# A nanobody against a bacterial SRPBCC family protein

A loop proline, its rigid ring offering a small nonpolar surface, marked the binding site on this bacterial SRPBCC family protein. The site also took in neighbouring strands, another loop and a glutamate-bearing helix. All structures and binding effects described here were computed, not measured.

Target sequence: MKTFDVQSVSIDKAAAAVFDFVSKPANLPKWTNAFERADDETADLVTPNGVAPIKLNTVTDADRGTVDWYMTFPDGSEGVSFSRVTPNGDNGAVYSFVLMAPPVPLEALEGTLSAQMELLANELISLKGQLEA

Starting nanobody: QVQLQESGGGLVQPGGSLRLSCAASGFSGRVLAQSWVRQAPGEGREWVSAIYLKIDFAYYADSVKGRFTIARDNVKNTLYLLMDSLKSDDTAVYYCARLGYDDEEETYSLIWGQGTQVTVSS

Predicted starting complex, target first:
């Protein structure tokens, strides 16, 4: 059973601009389907069967281009997502994203990680489109 | 207030097909997601299929992938589940759900239908 996925997208925008956009939690709802609302401390994680209010800790490093999210779910379990903005020439970047399986029972995860992988692919395309507009 | 009504259930032979409908009535805010969930006798609820409305993205439980199709008709405000190649394991009450958000009240709502019985039996 796969417990993670790694996806990337190339963006025709300078790495600093990509980093500035993705490092702000308030921008998460603009390019993700998973978050309806997010700020420096909390987020609303949308599932088809409801909304999970979570604690969200966004940890960034501008020199390395990393944006990492640490999440605490209502039952106290924890999740993580890791990402990095890498320069690709003066006016380009590669954004890479590590999606980790949620910390829920396997039966509840059937189709969940697979769905999140498909959602992430579409979310990265949306991010690319917004930043290149 | 939004109300959901399922229909289209019934008795069908193994290998048969059914189309379930979930009609929504009433005025509401934005729709975030819609889903189908089922409950077999003596079992808990099992997620079947869902669609995220922001990107019109549909996904399915592994047990029904390739056999079931979820679809929406925004004009009729109706959610569908097309079920093909039905098996006895698909026997259950099928419920639709609708997750909405009211921007003015800043509140989420999860509305369930009453359910429709699907029985797969020779």
């Amino acid at each position: 059973m796969k417990t993670f996925d790694v996806q990337s997208v190339s963006i025709d925008k300078a790495a600093a601009a990509v980093f500035d956009f993705v490092s702000k939690p308030a921008n998460l709802p603009k390019w993700t389907n998973a978050f309806e609302r997010a700020d420096d401390e909390t987020a609303d994680l949308v599932t088809p069967n409801g909304v999970a209010p979570i604690k969200l800790n966004t940890v960034t490093d501008a020199d390395r281009g990393t944006v990492d999210w640490y999440m605490t779910f209502p039952d106290g379990s924890e999740g993580v997502s890791f990402s990095r903005v890498t320069p690709n020439g003066d006016n380009g970047a590669v954004y890479s994203f590590v999606l980790m399986a949620p910390p829920v029972p396997l039966e509840a995860l059937e189709g969940t990680l697979s769905a999140q992988m498909e959602l992430l692919a579409n979310e990265l395309i949306s991010l690319k489109g917004q930043l290149e507009a | 207030q939004v109300q959901l009504q399922e229909s289209g259930g019934g008795l069908v032979q193994p290998g048969g097909s059914l189309r379930l409908s979930c009609a929504a009535s009433g005025f509401s805010g934005r729709v975030l997601a819609q889903s189908w969930v089922r409950q077999a006798p003596g079992e808990g609820r099992e997620w079947v299929s869902a669609i995220y409305l922001k990107i019109d993205f549909a996904y399915y439980a592994d047990s029904v992938k390739g056999r079931f199709t979820i679809a929406r008709d925004n004009v009729k405000n109706t959610l569908y589940l097309l079920m093909d190649s039905l098996k006895s394991d698909d026997t259950a009450v099928y419920y639709c759900a609708r997750l909405g958000y009211d921007d003015e009240e800043e509140t989420y709502s999860l509305i369930w239908g009453q359910g429709t019985q699907v029985t797969v039996s020779s």

Numbering runs sequentially along each chain, without an antibody scheme. Replaced residues belong to the binder and their contact partners to the target. The binder's recognition loops are CDR1, CDR2 and CDR3, and the baseline means the best design so far.

## 1. Serine 35 to threonine

Ser35 in CDR1 grazed that proline, target Pro48, and Asn49. Once threonine was introduced, the predicted interaction persisted about unaltered. Thr35 rested against Pro48, apparently to little benefit, and serine stayed.

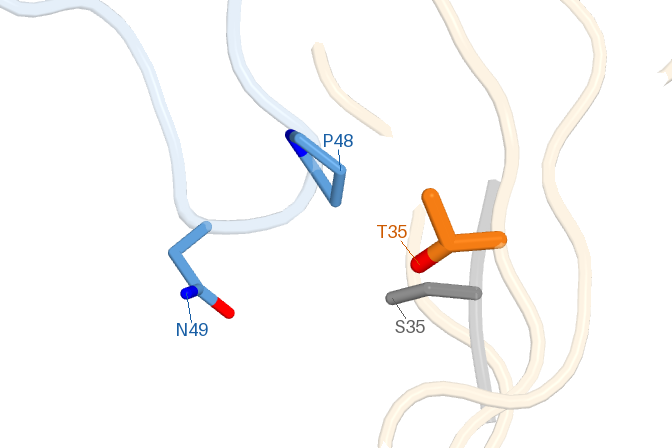
Serine 35 (gray) to threonine (orange), beside target Pro48 and Asn49 (blue). Each close-up shows one of several predicted models, with close polar atoms joined by dashes; some don't hold up in repeat predictions, and the text doesn't count them.

## 2. Isoleucine 55 to arginine

Ile55 in CDR2 lay against target Asn33 and Asn122. The arginine variant was predicted to bind more tightly and became the baseline. Arg55 reached Ser126 on the helix, suggesting that a longer side chain suited this polar patch.

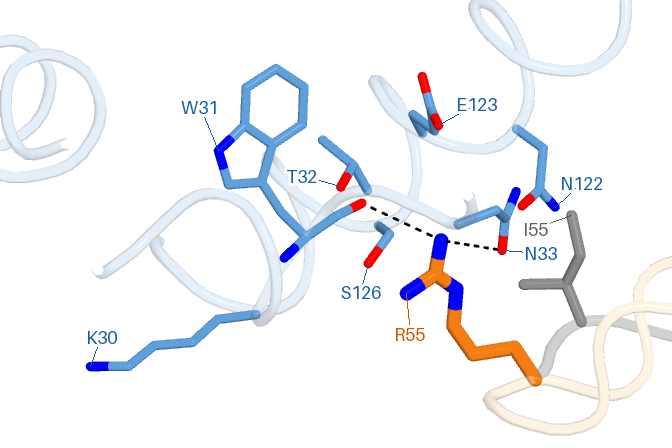
Isoleucine 55 to arginine, near target Asn33, Asn122 and Ser126.

## 3. Alanine 33 to valine, tyrosine 101 to arginine

Ala33 in CDR1 brushed target Val46, while Tyr101 in CDR3 had no lasting partner. Adding both replacements made modelled binding tighter, and both were kept. Val33 met Pro48, and Arg101 just reached Glu36. Either nonpolar packing or charge attraction could have helped.

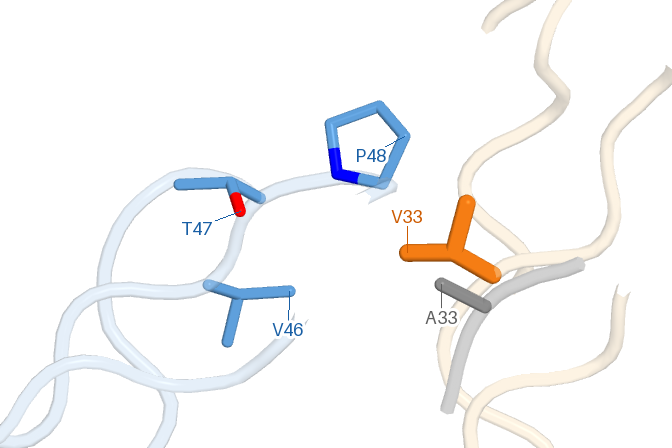
Alanine 33 to valine, near target Val46 and Pro48.

## 4. Tyrosine 52 to asparagine, lysine 54 to glutamine

In CDR2, Tyr52 touched target Asn33, Val46, Pro48 and Leu119, and Lys54 hydrogen-bonded to the backbone of Pro29, Thr32 and Phe35. Predicted affinity following these replacements decreased sharply. No reliable pose emerged, perhaps because a bridging ring and a charged hydrogen-bond donor disappeared together.

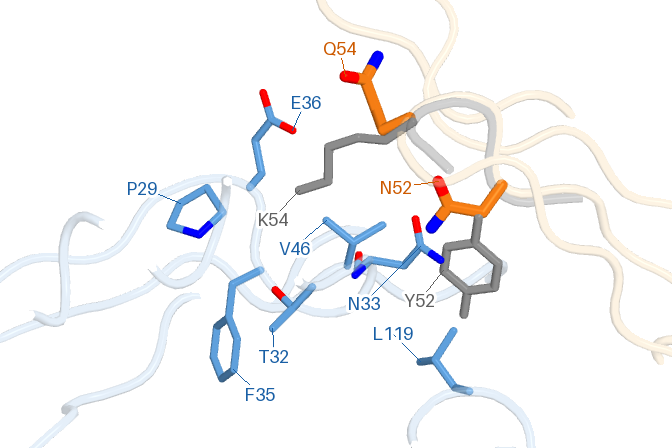
Tyrosine 52 to asparagine and lysine 54 to glutamine, overlaid on the earlier pose near target Thr32 and Val46.

## 5. Lysine 54 to arginine, phenylalanine 57 to tyrosine

Lys54 held the target backbone, while Phe57 in CDR2 lay along helix residues Glu118, Leu119 and Asn122. Once both were replaced, the computed interaction weakened. Tyr57 kept those partners and bonded to Glu118's backbone, whereas Arg54 traded its backbone bonds for a salt bridge with Glu36. Arginine's broad tip may have fitted poorly where lysine's compact one had sat.

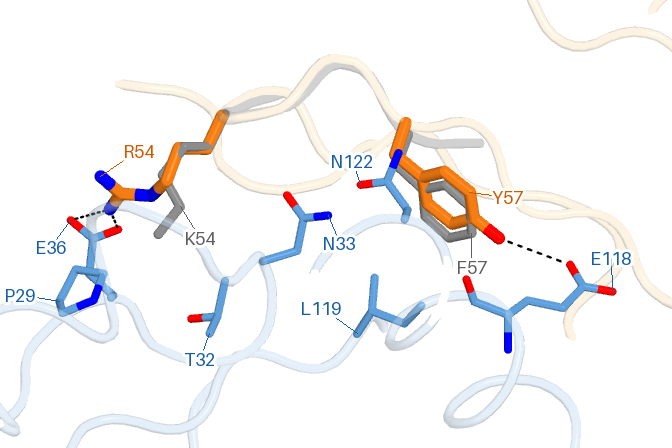
Lysine 54 to arginine and phenylalanine 57 to tyrosine, near target Glu36 and Glu118.

## 6. Arginine 55 to leucine, glycine 100 to threonine

Arg55 touched target Trp31 and hydrogen-bonded with Lys30, Asn33 and Ser126; Gly100 in CDR3 had no stable contact. The variant bound more tightly in the prediction and became the baseline. Leu55 nestled among Thr32, Asn33, Glu123 and Ser126, its backbone still bonded to Asn33. Better packing was plausible, although Thr100, itself without a partner, might have stiffened CDR3.

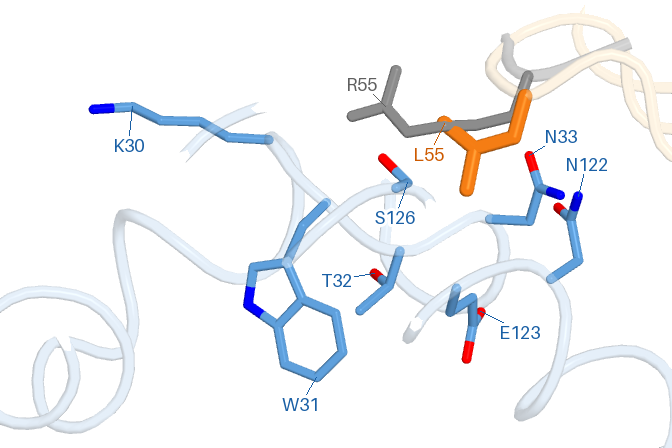
Arginine 55 to leucine, among target Thr32, Asn33, Glu123 and Ser126.

## 7. Leucine 32 to arginine

Leu32 in CDR1 leaned on target Glu36. Arginine here made predicted binding much weaker. It formed a salt bridge with Glu36, but binder Leu99 left Val51, Arg101 left Glu36, and Tyr108 lost its hydrogen bond to Asp44. The new charge pair seemingly came at CDR3's expense.

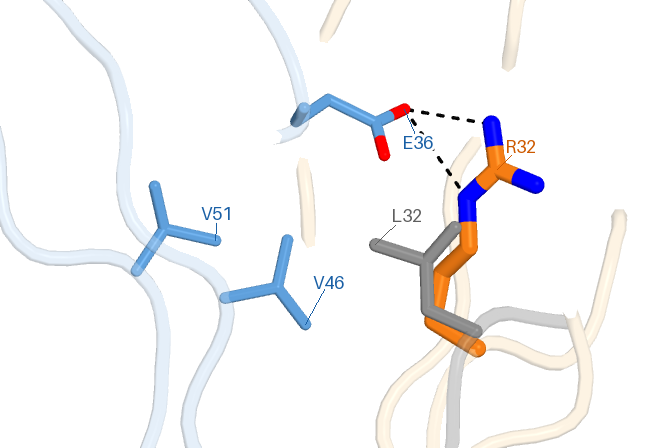
Leucine 32 to arginine, near target Glu36 and Val51.

## 8. Leucine 32 to arginine, leucine 55 to histidine

Leu32 touched target Glu36, and Leu55 sat between the Asn33 loop and the helix. Computed affinity fell far below the baseline's. Arg32 again paired with Glu36, while His55 touched Trp31 and bonded to Asn33 but lost Glu123 and Ser126. Arginine alone could explain the drop, leaving histidine's effect uncertain.

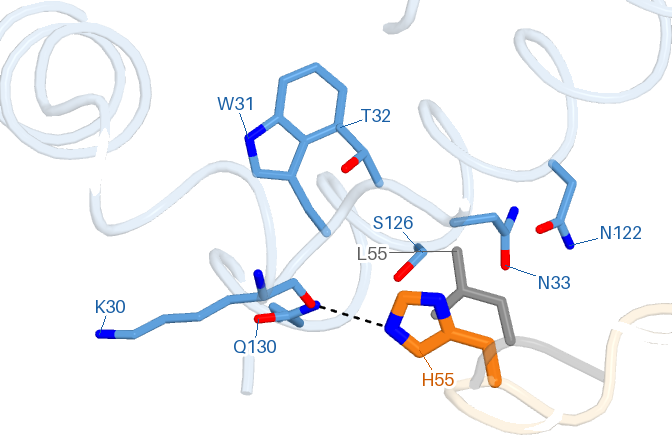
Leucine 55 to histidine, near target Trp31 and Asn33.

## 9. Phenylalanine 57 to tyrosine

Phe57 covered target Glu118, Leu119 and Asn122. With tyrosine introduced, the modelled interaction remained about the same, and phenylalanine stayed. Tyr57 added a hydrogen bond to Glu118, which perhaps only replaced bonds to water. This pointed to Arg54 as the likelier problem in trial 5.

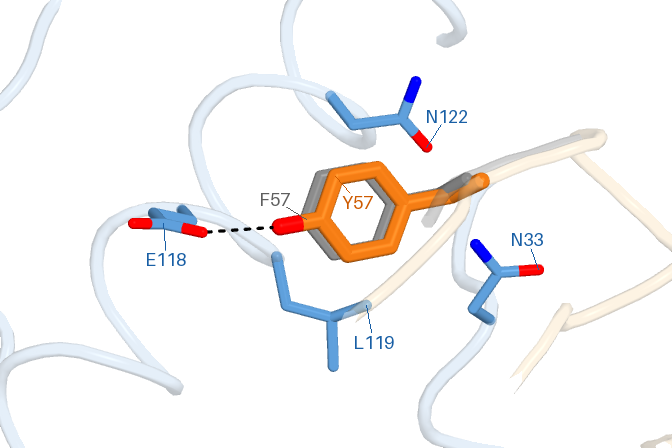
Phenylalanine 57 to tyrosine, beside target Glu118, Leu119 and Asn122.

## 10. Lysine 54 to asparagine, phenylalanine 57 to histidine

Lys54 bonded to the target backbone, and Phe57 lay on the helix. This variant was predicted to bind less tightly than the baseline. Asn54 held Pro29 and Thr32 but missed Phe35, and His57 retained only Asn122. Either smaller side chain may have lacked reach.

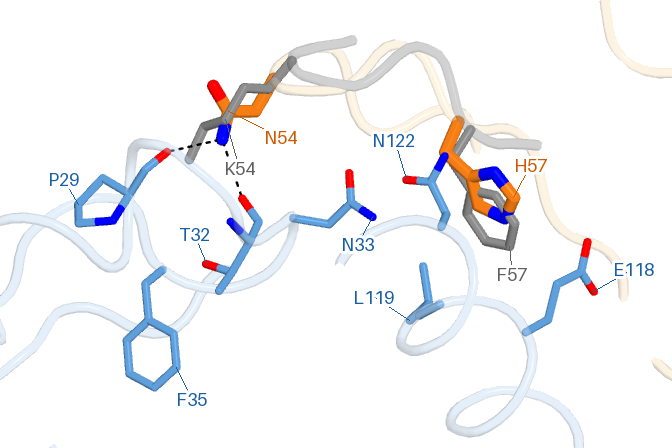
Lysine 54 to asparagine and phenylalanine 57 to histidine, near target Phe35 and Asn122.

## 11. Leucine 55 to isoleucine

Leu55 contacted target Thr32, Asn33, Glu123 and Ser126. Substituting its isomer made computed binding weaker. Ile55 touched only Asn33 and Asn122 and lost the backbone hydrogen bond. Shape probably mattered: isoleucine branches next to the backbone, unlike leucine and arginine, which both outperformed it.

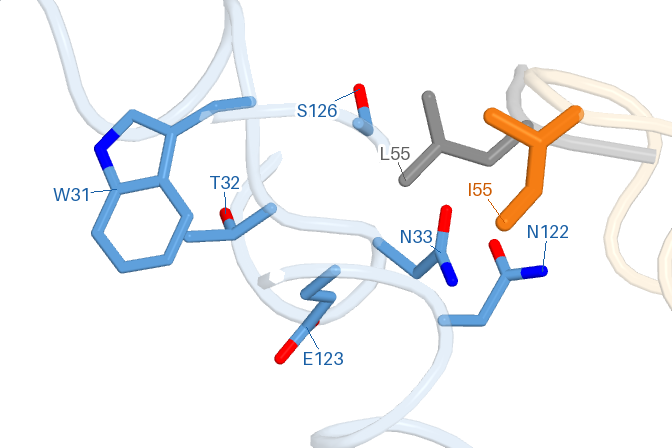
Leucine 55 to isoleucine, near target Asn33 and Asn122.

## 12. Leucine 32 to asparagine, leucine 99 to aspartate

Leu32 met target Glu36, and Leu99 in CDR3 covered strand residues Gly50 and Val51. Predicted affinity following the pair decreased. Asn32 added Val46 and Val51, but Asp99 lost Gly50 and binder Val33 slipped off Pro48. Placing a charge against nonpolar Val51 was plausibly costly, though neither replacement was tested alone.

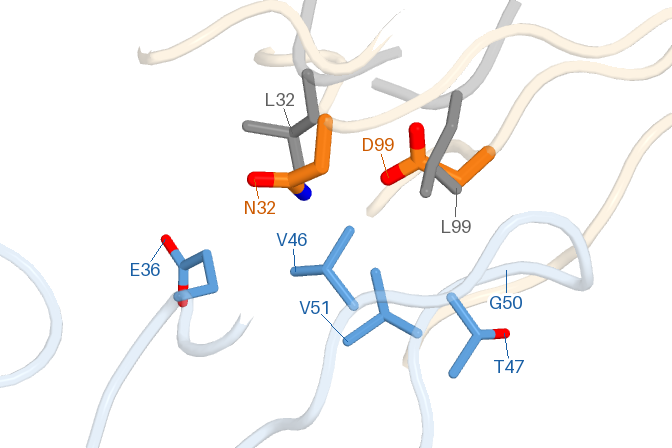
Leucine 32 to asparagine and leucine 99 to aspartate, near target Glu36 and Val51.

## 13. Tyrosine 52 to threonine, lysine 54 to tryptophan

Tyr52 spanned target Asn33, Val46 and Leu119, while Lys54 gripped the backbone. Once both were replaced, the predicted interaction weakened greatly. As in trial 4, the binder could not be placed reliably, suggesting that one or both original residues anchored it.

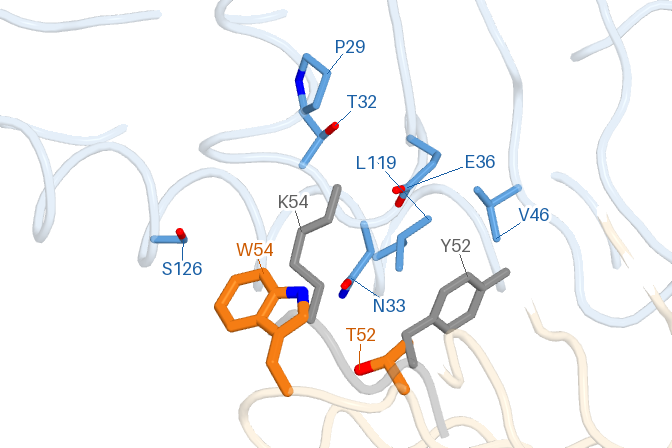
Tyrosine 52 to threonine and lysine 54 to tryptophan, overlaid on the earlier pose near target Thr32 and Val46.

## 14. Phenylalanine 57 to threonine, arginine 101 to isoleucine

Phe57 rested on the target helix and Arg101 on Glu36. The variant was modelled to bind about as tightly as the baseline and was not kept. Thr57 hydrogen-bonded to Asn33 and Asn122 and still touched Leu119, while Ile101 skimmed Glu36. Polar bonds may have compensated for the missing ring.

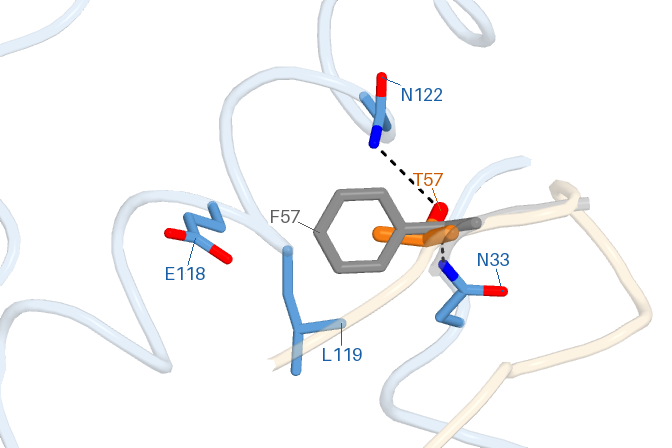
Phenylalanine 57 to threonine, near target Asn33 and Asn122.

## 15. Leucine 32 to tyrosine, arginine 101 to histidine

Both original residues pressed against target Glu36. Replacing them made expected binding weaker. Tyr32 kept that contact, but His101 and binder Tyr108 lost it. The bulkier ring at 32 may have crowded CDR3, although histidine could also have contributed.

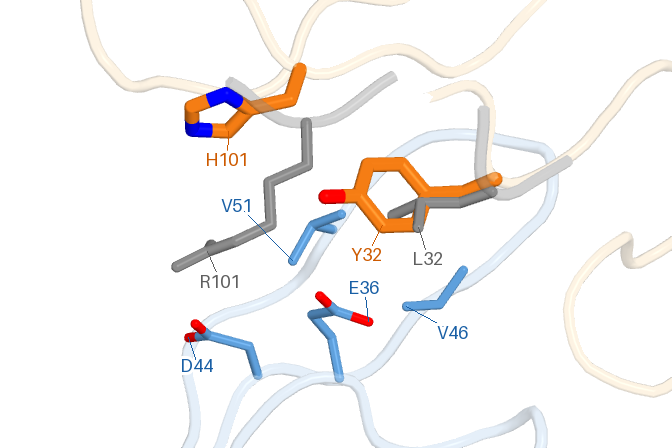
Leucine 32 to tyrosine and arginine 101 to histidine, near target Glu36.

## 16. Arginine 101 to glycine, leucine 110 to tryptophan

Arg101 touched target Glu36, and Leu110 in CDR3 touched Asn49. Modelled affinity decreased steeply. Gly101 had no partner, and Trp110 bonded to Pro48's backbone while binder Val33 and Ala50 came off that proline. Tryptophan may have wedged the surfaces apart, or glycine loosened CDR3.

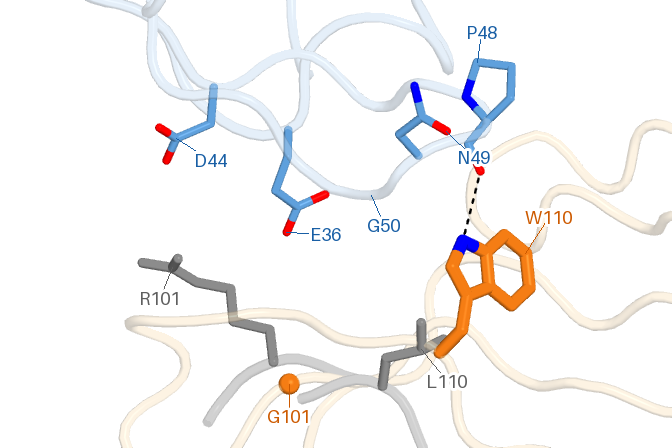
Arginine 101 to glycine and leucine 110 to tryptophan, near target Glu36 and Pro48.

## 17. Leucine 99 to tyrosine

Leu99 sat on target Gly50 and Val51. Once tyrosine was introduced, the computed interaction weakened. Tyr99 shifted to Asn49 and Gly50, while binder Val33 lost Pro48, Tyr52 lost Leu119, and Leu110 lost Asn49. The ring was probably too large for this space.

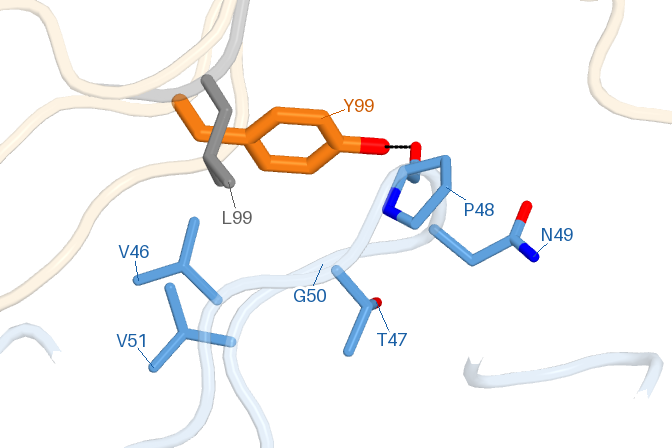
Leucine 99 to tyrosine, near target Asn49, Gly50 and Val51.

## 18. Serine 109 to phenylalanine

Ser109 in CDR3 made no persistent contact. The variant was predicted to bind about as tightly as the baseline, so serine stayed. Phe109 found no partner either, which likely explained the indifference.

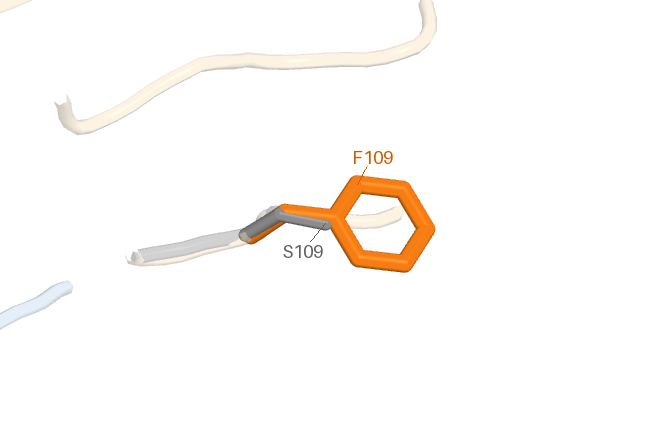
Serine 109 to phenylalanine, with no target residue close enough to show.

## What the predictions favored

The best design came from trial 6 and was predicted to bind far better than the start, with a confidently modelled interface. It carried alanine 33 to valine, isoleucine 55 to leucine, glycine 100 to threonine and tyrosine 101 to arginine.

Final nanobody: QVQLQESGGGLVQPGGSLRLSCAASGFSGRVLVQSWVRQAPGEGREWVSAIYLKLDFAYYADSVKGRFTIARDNVKNTLYLLMDSLKSDDTAVYYCARLTRDDEEETYSLIWGQGTQVTVSS

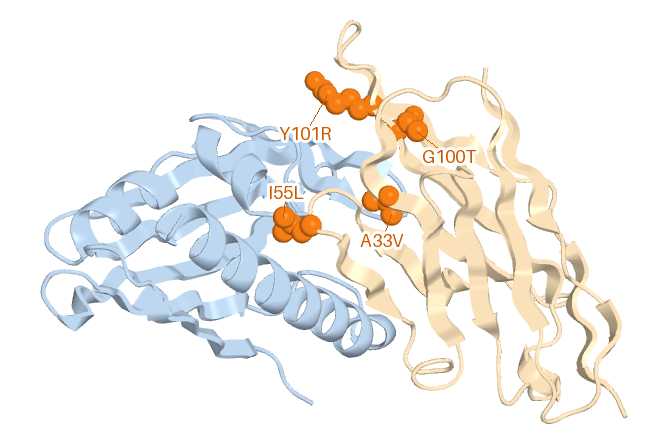
The final complex, with the target pale blue, the binder pale orange and side chains differing from the start as orange spheres.

In CDR2, the predictions favored aromatic Tyr52 bridging target Asn33, Val46 and Leu119, together with Lys54 donating hydrogen bonds to the target backbone. Leucine fitted best among the residues tried at 55. Position 57 was more permissive, accepting tyrosine or, in a paired replacement, threonine against the helix.

Around target Pro48 and its neighbours, the predictions favored modest nonpolar side chains: binder Val33, Ala50, Leu99 and Leu110. Target Glu36 was met by binder Arg30, Leu32 and the apparently replaceable Arg101, while binder Tyr108 bonded to Asp44.

The predictions disfavored replacing binder Tyr52 and Lys54 together, arginine at 32 and tyrosine at 99. Paired replacements also cast doubt on aspartate at 99 and tryptophan at 110. Above all, they argued against gaining a salt bridge or hydrogen bond at the cost of the surrounding contacts.